Designing an antibody Fv against a DUF3791 protein

The target is a DUF3791 domain-containing protein from Bacteroidales, and the sequence used here may be a single domain of it.

Target sequence: MDLEINDKNLYLLLPGKVSRMVQIYSHEYNIPIIEALKRFYLSDTYKKLADETTKLWHYGAVALYQEFIDELKNKENENGNK

Starting Fv: VH: QVQLVQSGAEVKKPGASVKVSCKASGYTFTGYTLSWVRQAPGQGLEWMGVINGGGSTVYAQKLQGRVTMTTDTSTSTAYMELRSLRSDDTAVYYCARDGGYGFDVWGQGTTVTVSS VL: DIQMTQSPSSLSASVGDRVTITCRASEDIYDDLSWYQQKPGKAPKLLIYAADSLETGVPSRFSGSGSGTDFTLTISSLQPEDFATYYCQQEYRGVTFGQGTKLEIK

The site includes Gly16, Lys17, Arg20, Glu52, Trp57, His58, Val62, Ala63, Gln66 and Glu67 in helices, and Lys55, Tyr59 and Gly60 in loops. Binder residues are marked VH or VL and numbered sequentially along each chain, rather than by an antibody scheme; unmarked residues belong to the target. Every structure and outcome here is a computed prediction, not a laboratory measurement. Each design is built on the running best, initially the starting Fv, and compared with it.

What happens with VH G54K, VH Y101S and VL R93H? Predicted binding is essentially unchanged. VH Lys54, in CDR-H2, rests against Glu52, which the glycine only grazed. VH Ser101, in CDR-H3, gives up the tyrosine's packing on Gly16 and Arg20, while VL His93, in CDR-L3, meets Tyr59 as the arginine did. Gains and losses may cancel, and the starting Fv stays the running best.

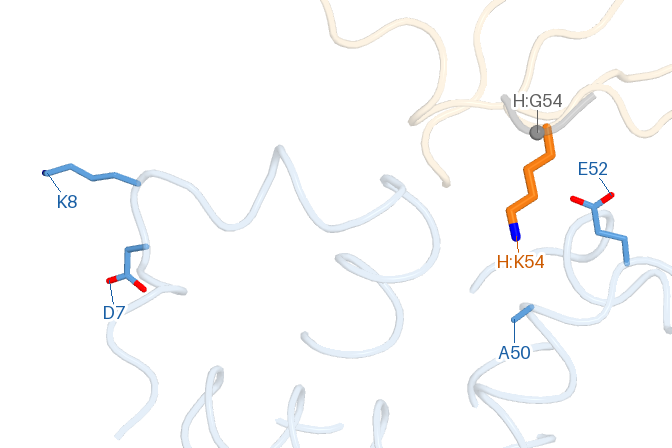
VH G54K near target Asp7, Lys8 and Glu52, with the old side chain gray, the new one orange and target residues blue. Throughout, dashed lines are the polar contacts of just the one model drawn; the text counts only contacts that most of the models share.

How do VH G31Y, T33S and V58L fare? They reduce predicted binding, and the model cannot place the Fv reliably. Beforehand, VH Gly31 in CDR-H1 skims Leu10, Tyr11 and Leu14, VH Thr33 lies against Trp57, and VH Val58 in CDR-H2 covers Lys55, Trp57 and His58. Reshaping two neighbors of Trp57 may spoil the fit, or the tyrosine may lack room. None is kept.

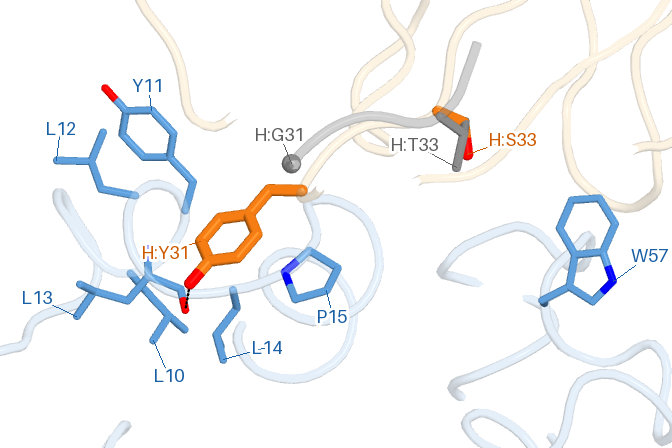
VH G31Y and T33S with target Leu10, Tyr11, Leu14 and Trp57.

What about VH G100L and Y101D, side by side in CDR-H3? Predicted binding improves. VH Leu100 lies across Pro15, Gly16, Lys17 and Arg20, where glycine made only glancing contact. VH Asp101 trades the tyrosine's packing for a salt bridge with Arg20, while VL Asp31 and Asp32 lose their bridges to that arginine. The pair plausibly suits a helix that offers both nonpolar surface and positive charge. This design becomes the running best.

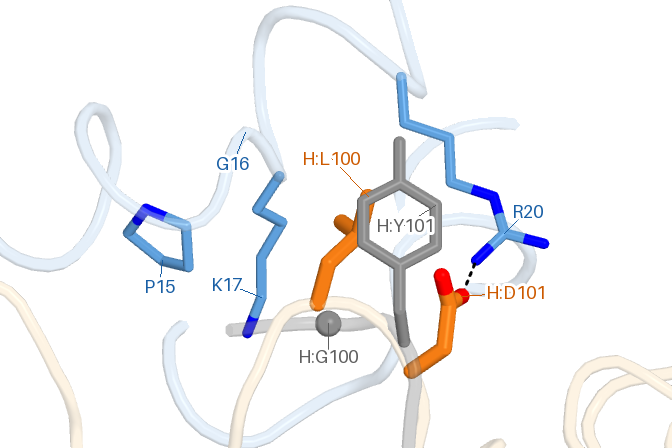
VH G100L and Y101D beside target Pro15, Gly16, Lys17 and Arg20.

What follows from VH T33S and S56G? Predicted binding is reduced. Without the threonine's methyl group, VH Ser33 hardly reaches Trp57. In CDR-H2, VH Ser56 had packed against Glu52 and Trp57 and hydrogen-bonded to Lys55, and glycine keeps little of this. Both substitutions uncover the tryptophan, a likely reason for the loss, and both are dropped.

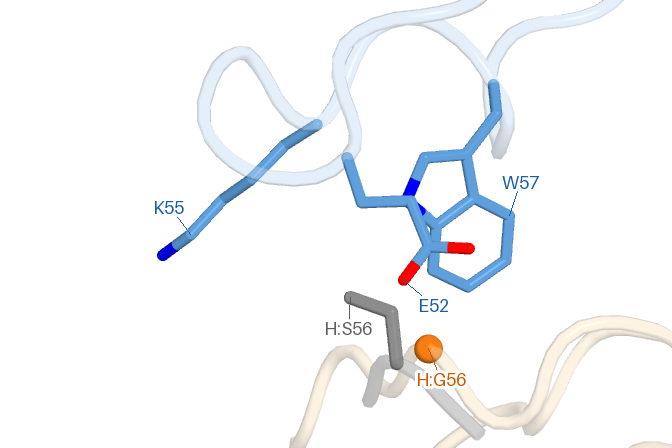
VH S56G with target Glu52, Lys55 and Trp57.

What do VL Y30W and G94N do? Predicted binding falls sharply, with no dependable pose. In the running best, VL Tyr30 of CDR-L1 sits on Val62 and Gln66, and VL Gly94 of CDR-L3 just brushes His58 and Tyr59. Either larger side chain could crowd the interface, but their effects cannot be separated. The running best stands.

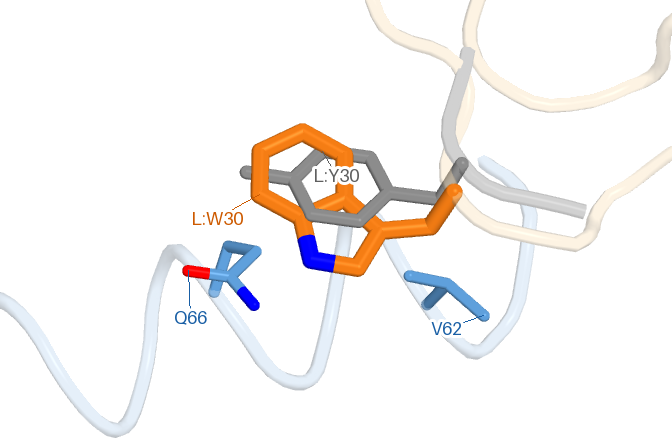
VL Y30W next to target Val62 and Gln66.

How does the Fv respond to VH T33Q, VH G54W and VL R93K? Predicted binding is improved. VH Gln33 keeps the contact with Trp57, and its longer polar side chain hydrogen-bonds to Lys17. VL Lys93 still lies on Tyr59 and adds packing on Ala63 and a salt bridge to Glu67. VH Trp54 only grazes Glu52, despite its size. The new polar links seem to outweigh two lost hydrogen bonds to Tyr11, and all three substitutions enter the running best.

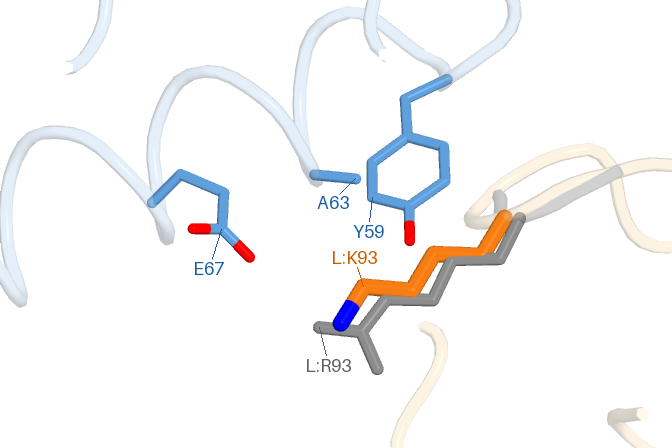
VL R93K with target Tyr59, Ala63 and Glu67.

Where do VH Q33T and V58Y lead? To a large reduction in predicted binding. Back as threonine, VH position 33 loses both the Lys17 hydrogen bond and the Trp57 packing. VH Tyr58 touches Lys55, Trp57 and His58 just as valine did, so its bulk brings no new partner. The lost contacts probably matter, though the ring may also fit poorly. Neither is retained.

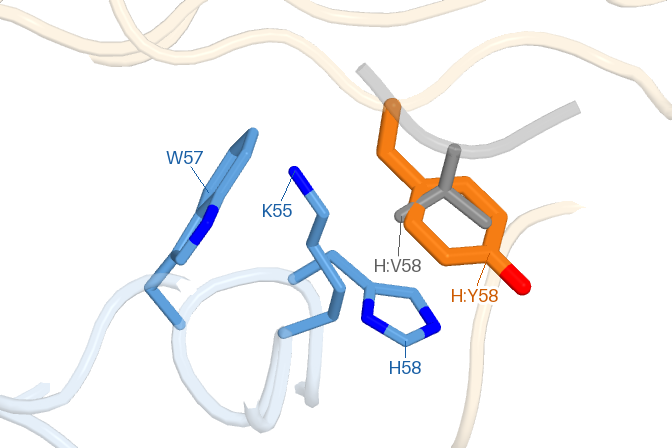
VH V58Y against target Lys55, Trp57 and His58.

What is the effect of VH L100Q and D101W? Predicted binding declines. VH Gln100 still lies on Gly16 and Lys17, but swaps the leucine's packing on Arg20 for a backbone hydrogen bond. VH Trp101 rests on Arg20 and cannot form the aspartate's salt bridge. New packing by CDR-H2 on Lys8 and Tyr11 apparently fails to compensate, so the earlier pair stays.

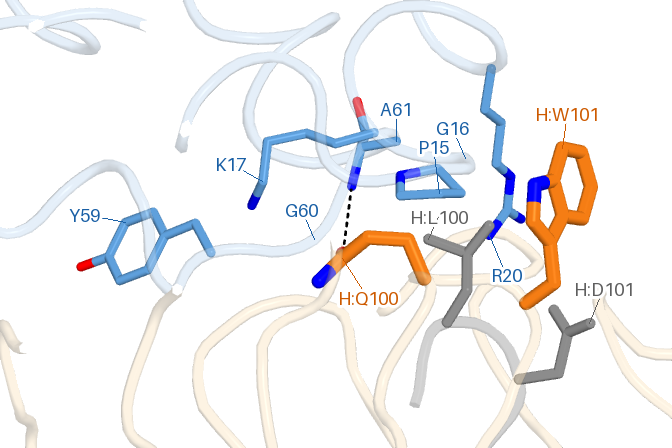
VH L100Q and D101W with target Gly16, Lys17 and Arg20 among the surrounding residues.

How do VH N52R, VH S56R and VL Y92I turn out? Predicted binding is greatly reduced, and no reliable placement emerges. VH Asn52 and Ser56 are compact neighbors of Trp57, and two long, charged arginines may not fit there. The design also removes the ring of VL Tyr92, a CDR-L3 residue that covers Val62 and Ala63 and forms a backbone hydrogen bond with Gly60. All three are discarded.

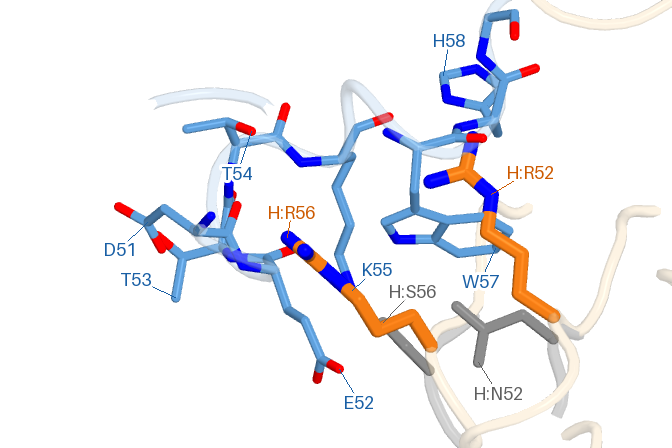
VH N52R and S56R, laid onto the earlier design's pose, near target Glu52, Lys55 and Trp57.

What comes of VL D32Q and G94T? Predicted binding stays about level. VL Gln32, in CDR-L1, settles against Val62, and VL Thr94 against His58, where the old residues made only slight contact. Extra packing evidently need not bring a gain, and the running best is unchanged.

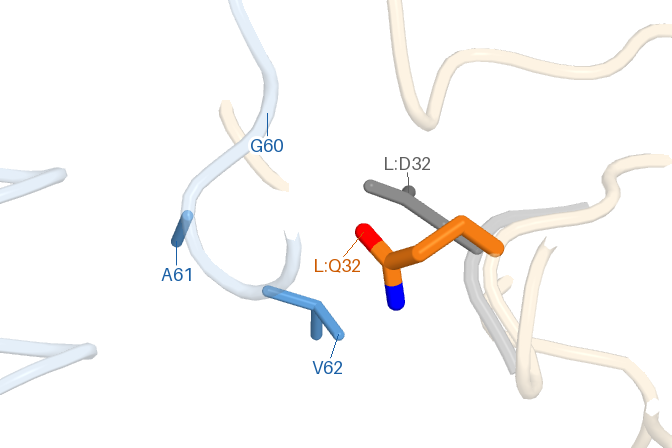
VL D32Q near target Gly60, Ala61 and Val62.

And VH L100N with VL Y92S and G94T? Predicted binding drops steeply, leaving the pose uncertain. Small polar residues replace VH Leu100, which covered Gly16, Lys17 and Arg20, and VL Tyr92, which covered Val62 and Ala63. Since VL Thr94 was tolerated in the previous design, these two losses are the likelier cause. Nothing carries forward.

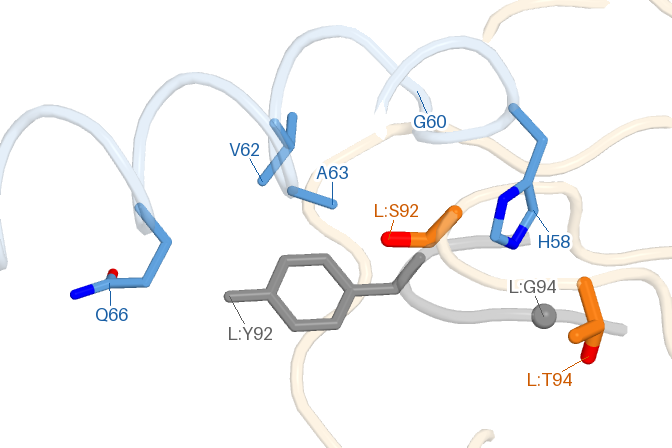
VL Y92S and G94T with target His58, Gly60, Val62 and Ala63.

What happens with VL D31N and E91K? The pair improves predicted binding. VL Asn31, in CDR-L1, grazes Val62 as the aspartate did, and VL Lys91, in CDR-L3, keeps the glutamate's backbone hydrogen bond to Gly60. The contacts therefore do not explain the gain. Removing two negative charges and adding a positive one may help at longer range, but that is conjecture. Both join the running best.

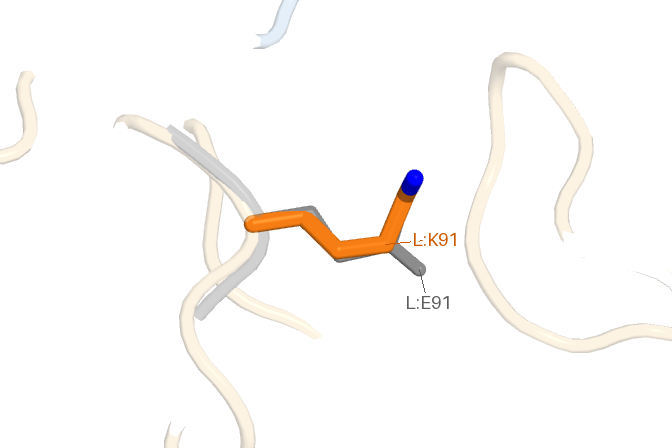
VL E91K, with no target residue close enough to be drawn.

How do VH S56I and VL G94R perform? Predicted binding is much reduced. VH Ile56 still meets Trp57 but lacks the hydroxyl that now bonds serine to Glu52. VL Arg94 gains packing and a backbone hydrogen bond with His58, yet the Fv shifts, and VH Gln33, Val50 and Asn52 all come away from Trp57. That looks like a poor exchange, and the design is set aside.

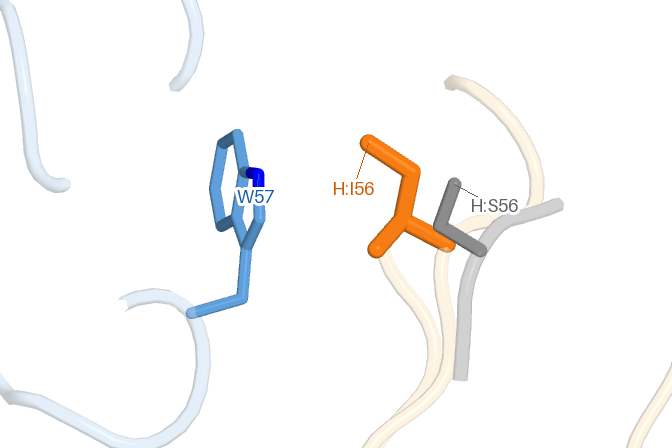
VH S56I beside target Trp57, with the old binder laid onto the new pose.

What about VH S56R, T57Y and L100V? Together they lower predicted binding. VH Arg56 keeps the serine's packing and forms a salt bridge with Glu52, and VH Val100 reaches the same residues as leucine. However, VH Tyr57 in CDR-H2 loses the threonine's backbone hydrogen bond to Lys55, and VL Lys93 loses its bridge to Glu67. These losses may outweigh the new charge pair. The running best holds.

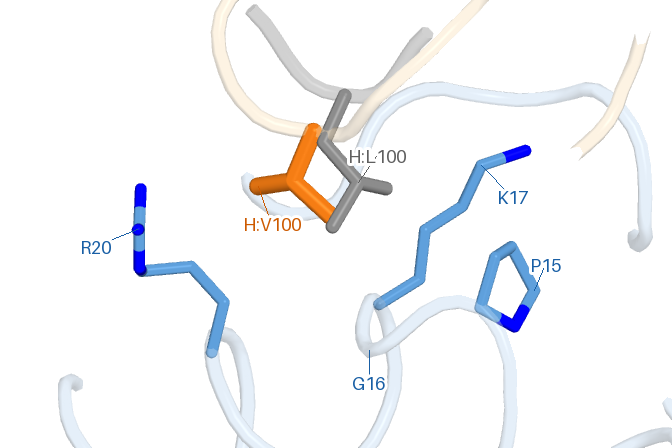
VH L100V with target Pro15, Gly16, Lys17 and Arg20.

What do VH Q33Y and VL G94P bring? A reduction in predicted binding. VH Tyr33 packs against Trp57 and hydrogen-bonds to its backbone, but gives up the glutamine's bond to Lys17. VL Pro94 presses on His58, which glycine only brushed. Although VH Ser56 gains hydrogen bonds too, losing the Lys17 link or stiffening CDR-L3 may cost more. Neither substitution is kept.

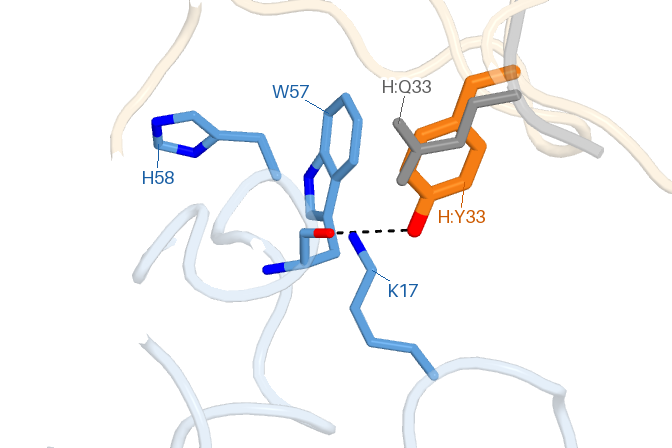
VH Q33Y among target Lys17, Trp57 and His58.

How does the design with VH N52Q and VL G94L do? Its predicted binding is far weaker. VH Gln52 meets Trp57 as asparagine did, and VL Leu94 gains packing and a backbone hydrogen bond with His58. Meanwhile VH Gln33 and Val50 leave Trp57, and VH Ser56 loses its bond to Glu52. The resemblance to the VL Arg94 design suggests that bulk at VL position 94 pries VH away from the tryptophan, though neither case isolates it. Both substitutions are dropped.

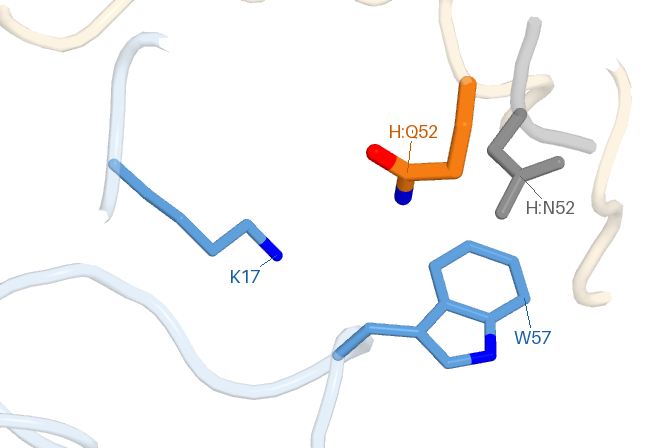
VH N52Q near target Lys17 and Trp57.

What results from VH V58L, VH D101S and VL K93N? Predicted binding is reduced heavily. VH Ser101 and VL Asn93 are uncharged, so the salt bridges to Arg20 and Glu67 both disappear. VH Leu58 keeps Trp57 and His58 but loses Lys55. The Fv slides, perhaps for want of those two anchors, and the running best remains.

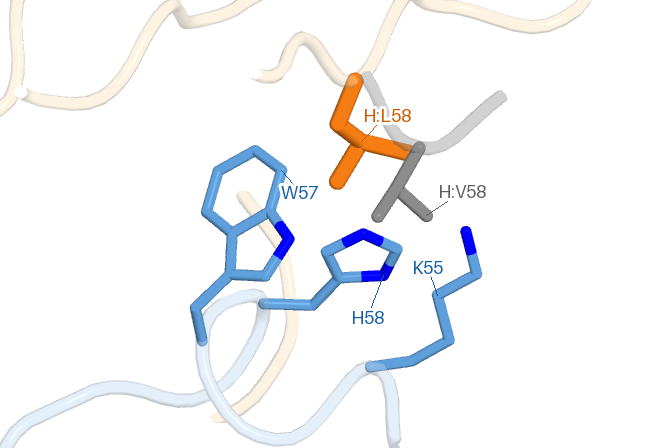
VH V58L with target Lys55, Trp57 and His58.

The best design overall carries VH T33Q, G54W, G100L and Y101D with VL D31N, E91K and R93K. Its predicted binding is greatly improved over the start, and its modelled interface is moderately confident.

Final Fv: VH: QVQLVQSGAEVKKPGASVKVSCKASGYTFTGYQLSWVRQAPGQGLEWMGVINGWGSTVYAQKLQGRVTMTTDTSTSTAYMELRSLRSDDTAVYYCARDGLDGFDVWGQGTTVTVSS VL: DIQMTQSPSSLSASVGDRVTITCRASEDIYNDLSWYQQKPGKAPKLLIYAADSLETGVPSRFSGSGSGTDFTLTISSLQPEDFATYYCQQKYKGVTFGQGTKLEIK

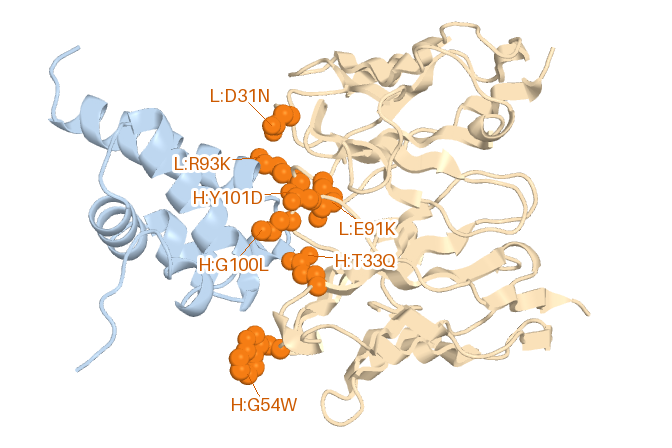
The final complex, with the target pale blue, the binder pale orange and side chains that differ from the start as orange spheres.

Because the substitutions came in groups, the preferences at single positions are inferences. The predictions favor surrounding Trp57 with modest side chains: VH Val50, Asn52, Ser56 and Val58, together with Gln33, which also reaches Lys17. They favor a hydroxyl at VH 56 for Glu52, nonpolar leucine at VH 100 against Gly16, Lys17 and Arg20, and complementary charges, with VH Asp101 facing Arg20 and VL Lys93 facing Glu67. Tyrosines at VL 30 and 92 cover the helix around Val62, while backbone hydrogen bonds tie VL 91 and 92 to Gly60 and VH Thr57 to Lys55. VL Asn31 and Lys91 are favored as a pair over the original acids.

The predictions argue against enlarging VH 52 or 58, replacing VH Ser56, removing the salt bridges or the VL tyrosines, and putting a bulky residue at VL 94. New contacts seem to be worth little to this target when they cost the hold on Trp57.